Variants of a helical minibinder against UPF0102 protein GM3708_362

Target, UPF0102 protein GM3708_362 from Cyanobacteriota: MENIGHLGEKVIAQWLIRKGYDILYFRWRCRWGEIDLIAKDNKSDILIFIEVKTRKIRNWDSDGIFAINDTKQEKLLLTAETFLSENSSFSNLNCRFDIALLNYYKKSSFNQEETTFIINDKNISYQGYQFCIIDYIENAFN

Starting binder, 64 residues: NLDAQIAFLQRNLRFIERMFRELLADPGSGSTDREKEVFDKIIARLKRLIRRFKRRRRAARAAQ

Computed backbone of the complex, before any changes:
Amino acid sequence: MENIGHLGEKVIAQWLIRKGYDILYFRWRCRWGEIDLIAKDNKSDILIFIEVKTRKIRNWDSDGIFAINDTKQEKLLLTAETFLSENSSFSNLNCRFDIALLNYYKKSSFNQEETTFIINDKNISYQGYQFCIIDYIENAFN
Amino acid sequence: NLDAQIAFLQRNLRFIERMFRELLADPGSGSTDREKEVFDKIIARLKRLIRRFKRRRRAARAAQ
């Protein structure tokens, strides 16, 4: 069974695909850092760097869950700019940074071998877990 | 909001330029020709985007 953070990233990716985005990369890394998801909205020609935060449904003692501190933002920026320098086809696109917030719980009856997503708006069942997208924050660093 | 986007890009450019200066000032950092080329590309991209957004802002203000 995959790490819950990896499942959360796949859940967000699938949710974004249904909204009309192309998913380009998972966990793109360079020497400066890592970006959880890179996606593109082909209609608006915007490149989107997504940080995915996945938490168990009863672990909400985190007042800063929606914030990323200045140091983390700087590392994400340098990582994204490095990606753009290595991928010239995207270098002239407008870009934004988004934050996806998920909670989850383990379903009482599940088939661990199931790989099917069951998506009802912001409620996604996958691999025996029920995920809920609590919030999706566009332009989180502006 | 063009003002916010320009400010964001300008902040990013200042950060990247600071990192580049720090990289070049450290003789043991391993600042290679490849790393200098990468930073040059990043800086050029940010400057190009800032110019584009400032032109759009001027056009938008002239239409008011």

The site on the target includes a helical stretch from E74 to S85, where L77 and L78 offer nonpolar surface among the acidic E74 and E81. Target loops add R31 and W32, the segment N92 to N94, and the terminal F141 and N142. The binder presents two helices joined by a loop. All structures and outcomes described here are computed predictions, plausible but untested by experiment. Each candidate is built on and compared with the incumbent, the best design so far, which at first is the starting binder.

(1) Variant R52S is predicted to be a weaker binder than the incumbent. In helix 2, R52 hydrogen-bonds to target N94 and to the backbone of target N92. The variant cannot be placed reliably on the target, but serine is probably too short to reach the loop that arginine engages. R52 stays.

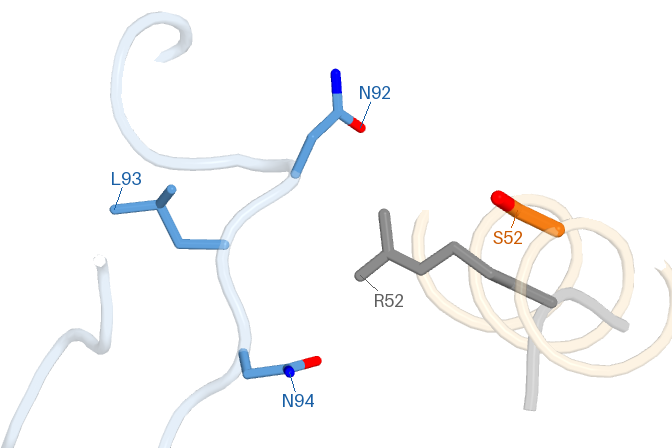
R52S is shown with the old side chain in gray, the new one in orange, and target N92, L93 and N94 in blue. Each close-up shows one of several predicted models, with close polar atoms joined by dashes; the description keeps to bonds found in a majority of the models.

(2) When L46R is introduced, modelled binding declines sharply. L46, in helix 2, rests against target E81. Arginine might seem a natural partner for that glutamate, yet no dependable complex emerges. The position likely needs a compact nonpolar group against the glutamate's hydrocarbon stem, and leucine is retained.

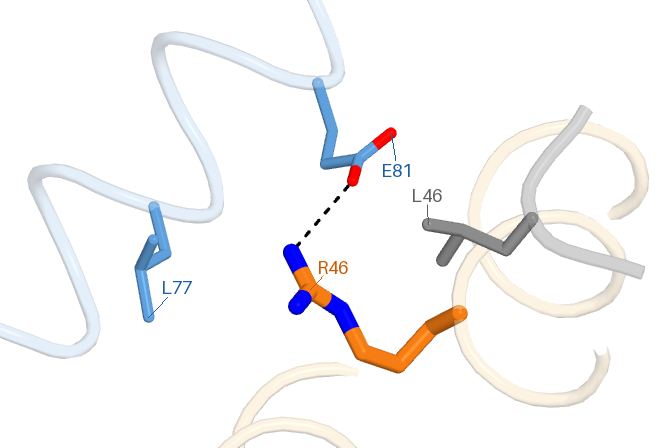
L46R is shown with target L77 and E81.

(3) For the E35R variant, predicted affinity falls far below that of the incumbent. E35, in helix 2, forms a salt bridge with target R31. Reversing its charge would replace that attraction with repulsion between two arginines, which may be why the variant finds no well-defined binding mode. The mutation is dropped.

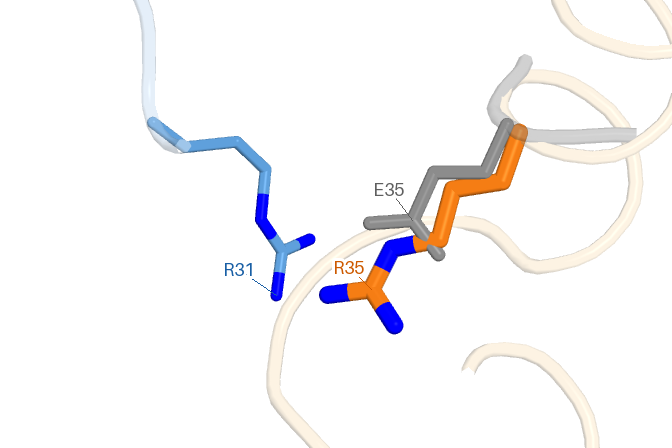
E35R is overlaid on the incumbent's pose beside target R31.

(4) Binding under F8Q is predicted to improve. F8, in helix 1, lies against target F97, F141 and N142, whereas glutamine only grazes the last two. Binder R11 also loses its hydrogen bond to the backbone of target F141. These reduced contacts do not explain the gain, though they suggest that the aromatic packing here is dispensable. The candidate becomes the incumbent.

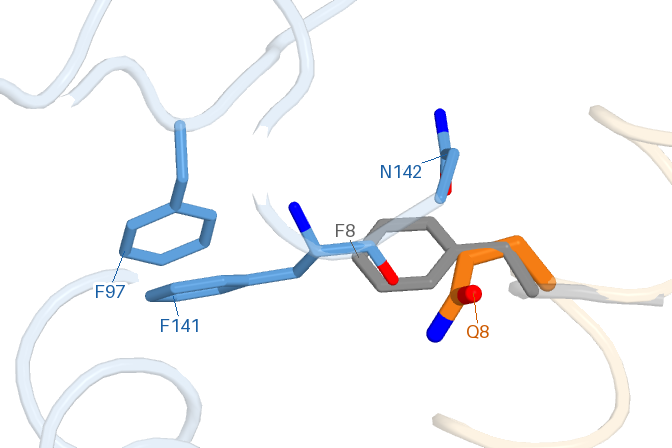
F8Q is shown with target F97, F141 and N142.

(5) With R56T in place, the binder roughly matches the incumbent in predicted affinity. R56, late in helix 2, makes only marginal contact with target N94, and threonine makes no lasting contact with the target. The long cationic side chain appears to add little here. The incumbent is unchanged.

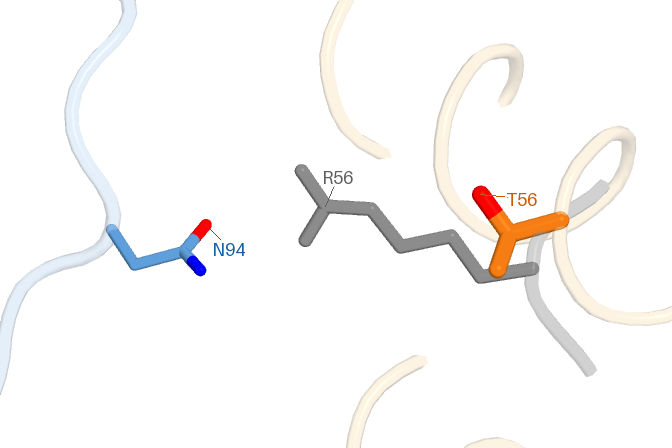
R56T is shown with target N94.

(6) Variant L23F+R34V+R56F is modelled as a severely compromised binder. All three original residues meet the target lightly: L23 in helix 1 at target R31, and R34 and R56 in helix 2 at target E86 and N94, respectively. The variant has no trustworthy bound arrangement. Such slight contacts do not account for so large a loss, and no single mutation can be blamed. None is kept.

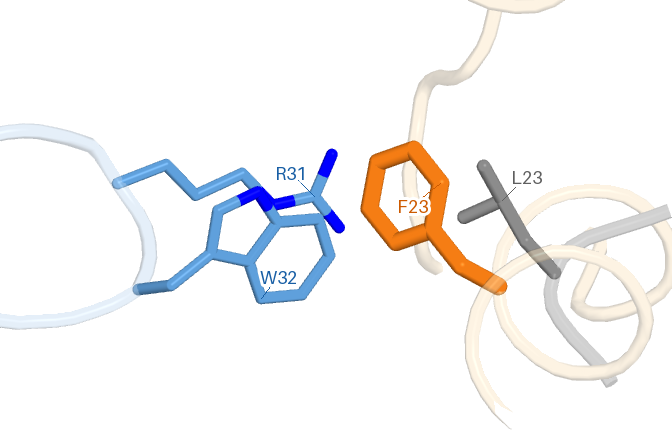
L23F is overlaid on the incumbent's pose beside target R31 and W32.

(7) When G30Y+S31L+V38T is introduced, predicted binding improves greatly. Binder loop residues G30 and S31 have no persistent target contact, but Y30 makes a backbone hydrogen bond to target R31, and L31 settles against target W32. In helix 2, T38 skims target T82 and S85 much as valine does. Elsewhere, binder I16 now meets target L78 and binder L23 meets target W32, while binder R52 loses its hydrogen bond to target N94. Better nonpolar cover for the tryptophan ring is a plausible source of the gain, although the mutations are not tested separately. All three are carried forward.

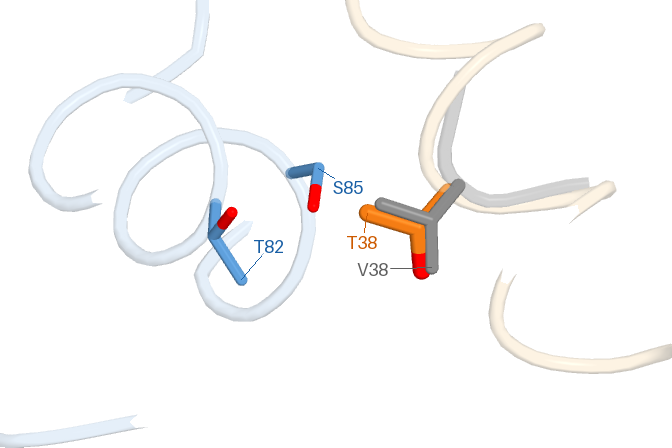
V38T is shown with target T82 and S85.

(8) For the E35A+L46G+R48V variant, computed affinity falls steeply. These helix 2 mutations remove the side chains that form the salt bridge with target R31, the packing against target E81 and a hydrogen bond to target N92. Glycine may also loosen the helix. The variant's placement is uncertain, the contributions cannot be separated, and the incumbent stands.

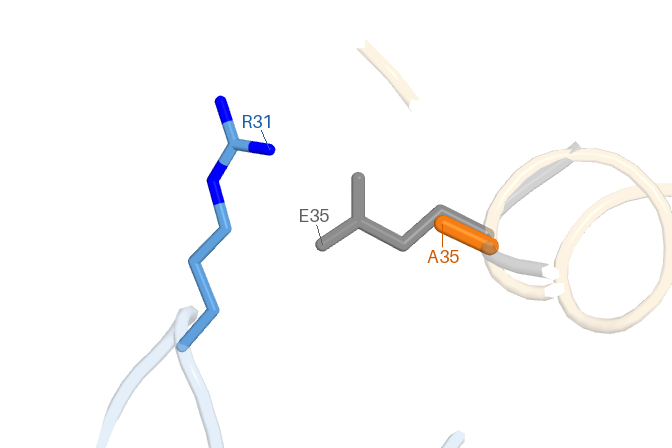
E35A is overlaid on the incumbent's pose beside target R31.

(9) Binding under Y30R+L31K+F39Y is predicted to be heavily impaired. Binder positions 30 and 31 lose their hold on target R31 and W32. In helix 2, F39 contacts both target W32 and L78, while tyrosine keeps only W32. The salt bridge from binder R18 to target E74 also disappears. Two new positive charges near a target arginine could be unfavorable, as could a hydroxyl in a nonpolar contact. The set is discarded.

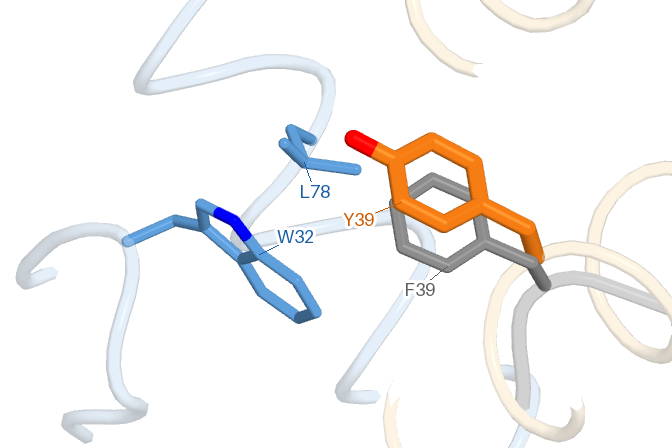
F39Y is shown with target W32 and L78.

(10) With F53D in place, the binder is predicted to outperform the incumbent. Both phenylalanine and aspartate at this helix 2 position only brush target N94. The contact changes occur nearby: binder L49 now leans on target N92, and binder R52 regains its hydrogen bond to target N94. A small acidic residue may help this arginine-rich stretch sit against the polar target loop. F53D joins the incumbent.

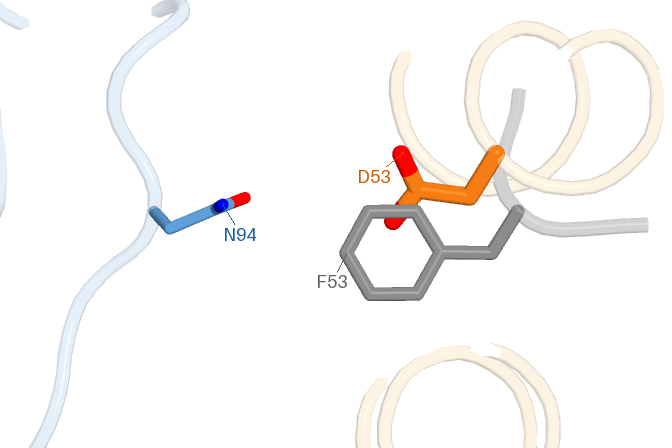
F53D is shown with target N94.

(11) Variant R48P is computed to be a much poorer binder. R48 hydrogen-bonds to target S91 and N92, whereas proline maintains no contact with the target. Proline also lacks the backbone amide hydrogen that a helix relies on, so distortion of helix 2 may compound the loss. It is not adopted.

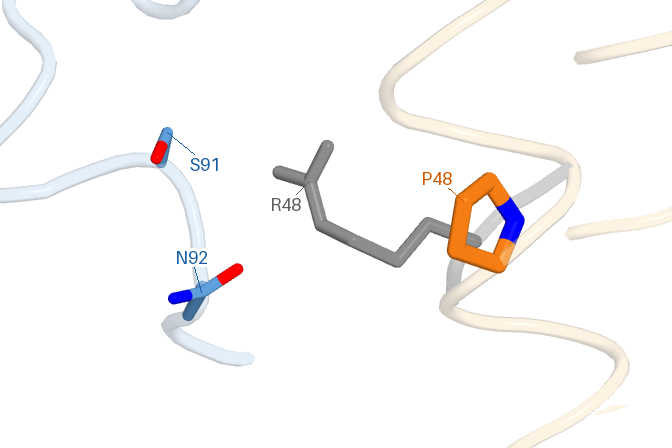
R48P is shown with target S91 and N92.

(12) When R48H is introduced, predicted binding holds about steady. Histidine keeps the hydrogen bond to target N92 and gives up the one to target S91. Taken with the proline result, this suggests that an intact helix and a polar partner for N92 matter more than arginine itself. With no clear gain, R48 remains.

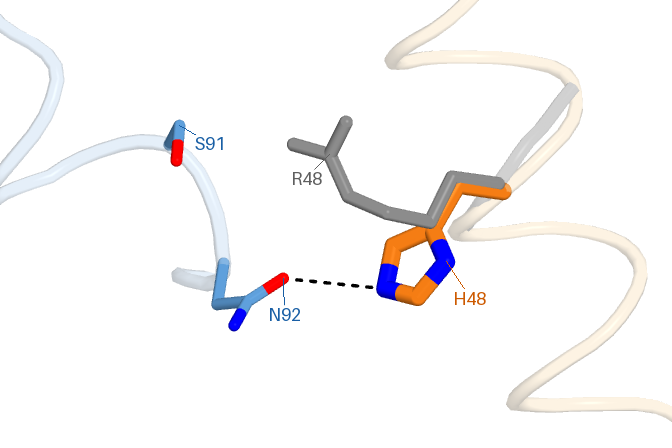
R48H is shown with target S91 and N92.

(13) For the F15N+Y30K+I42R variant, expected affinity drops markedly. In the incumbent, F15 of helix 1 covers target E74 and L77, loop residue Y30 bonds to target R31, and I42 of helix 2 sits against target E81. No reliable pose is obtained for the variant. Exchanging two nonpolar packing residues for polar ones is a likely cost, and lysine near target R31 may be another. The incumbent is kept.

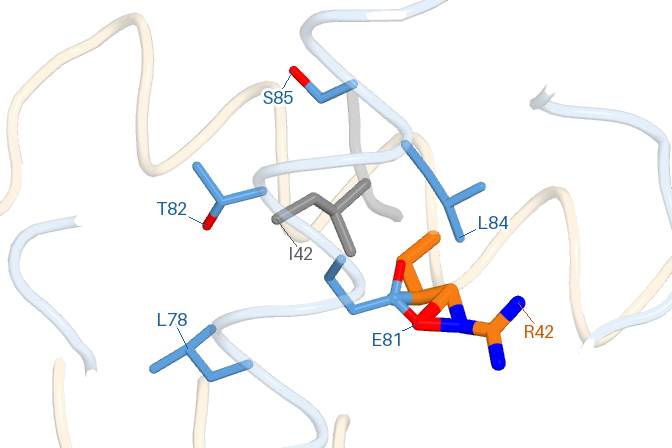
I42R is shown with target L78, E81, T82, L84 and S85.

(14) Modelled binding under E35L is strongly impaired. Binder E35 both lies along target R31 and pairs with its charge. Leucine could in principle supply the packing but cannot form the salt bridge, and the variant does not dock convincingly. Since arginine also fares badly here, the negative charge seems to be the essential feature. E35 is retained.

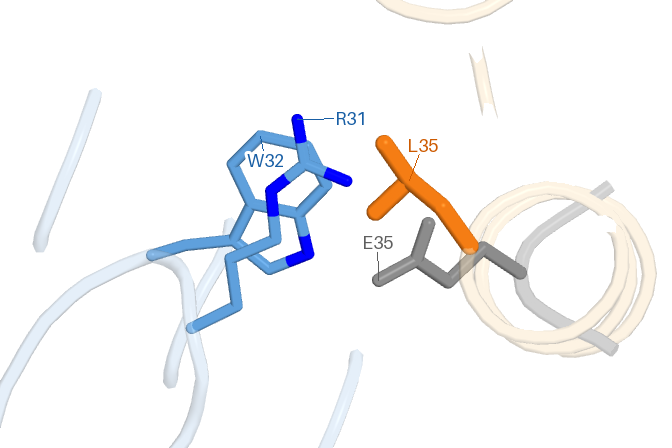
E35L is overlaid on the incumbent's pose beside target R31 and W32.

(15) With L46F in place, the binder is predicted to underperform the incumbent by a wide margin. Phenylalanine still contacts target E81, as leucine does, but binder I16 in the other helix parts from target L78. The larger ring may shift how the two helices sit on the target. Together with L46R, this points to a size limit at position 46, and leucine stays.

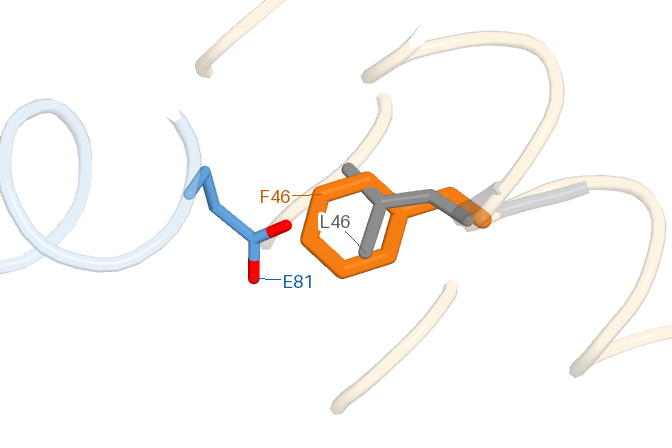
L46F is shown with target E81.

(16) Variant R45H is predicted to bind less well than the incumbent. R45, in helix 2, forms a salt bridge with target E81, lies against target L84 and S91, and hydrogen-bonds to the S91 backbone. Histidine preserves the L84 and S91 contacts but offers E81 only a hydrogen bond. Binder R48 also loses its hydrogen bond to target N92, and binder L49 its packing there. A shorter, mostly neutral side chain probably anchors the helix less firmly. R45 is kept.

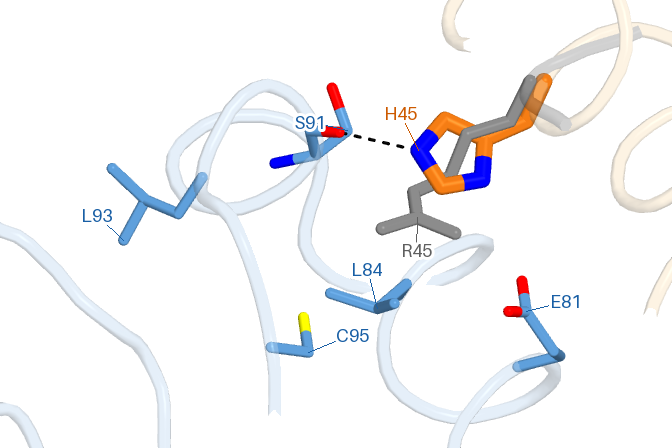
R45H is shown with target E81, L84, S91, L93 and C95.

(17) When L23F+R45D+R48N is introduced, computed binding declines severely. F23 rests on target W32 as leucine does, but neither D45 nor N48 stays in contact with the target. This forfeits the two arginines' interactions with target E81, L84, S91 and N92. Aspartate may additionally be repelled by E81, though its effect is not isolated. The candidate is set aside.

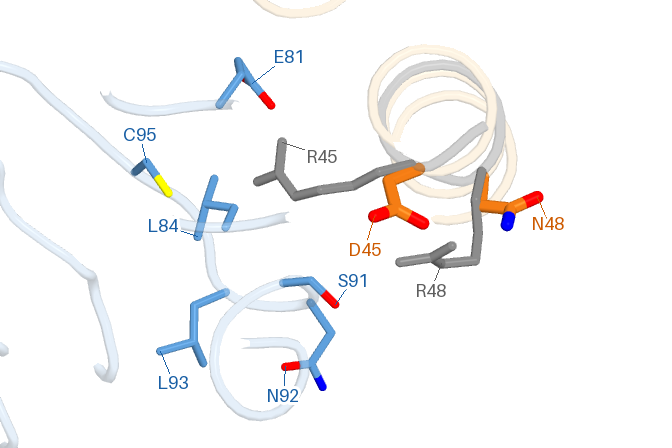
R45D+R48N is shown with target E81, L84, S91, N92, L93 and C95.

The best design in the series carries F8Q+G30Y+S31L+V38T+F53D. It is predicted to bind far better than the starting binder, and its interface is modelled with confidence.

Final sequence: NLDAQIAQLQRNLRFIERMFRELLADPGSYLTDREKETFDKIIARLKRLIRRDKRRRRAARAAQ

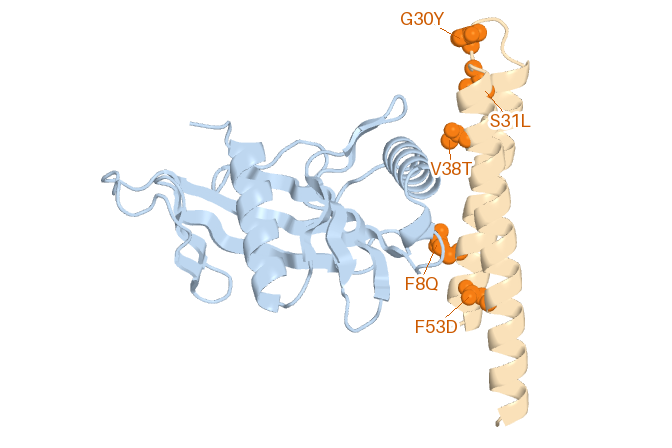
The final complex is shown with the target in pale blue, the binder in pale orange, and the side chains that differ from the start as orange spheres.

The predictions favor a binder that meets two target charges with their opposites: a glutamate at binder position 35 for target R31, and an arginine at 45 for target E81. Beside that arginine, position 46 does best with leucine among the residues tried. The best model also has nonpolar binder residues L23, L31 and F39 around target W32, with F15, I16, F39 and I42 along the target helix. Binder Y30 adds a backbone hydrogen bond to target R31, and binder R18 a salt bridge with target E74. Support for these further positions comes from modelled contacts and combined mutations, so their individual worth is less certain.

At the target loop around N92 and N94, the predictions favor polar side chains long enough to form hydrogen bonds: arginine at binder position 52, and arginine or histidine at 48. At binder positions 8 and 53, glutamine and aspartate, respectively, are preferred to phenylalanine, and position 56 tolerates threonine. The predictions argue against removing or reversing the charge at 35, giving up the arginine at 45, enlarging 46, placing proline at 48, or cutting 52 down to serine.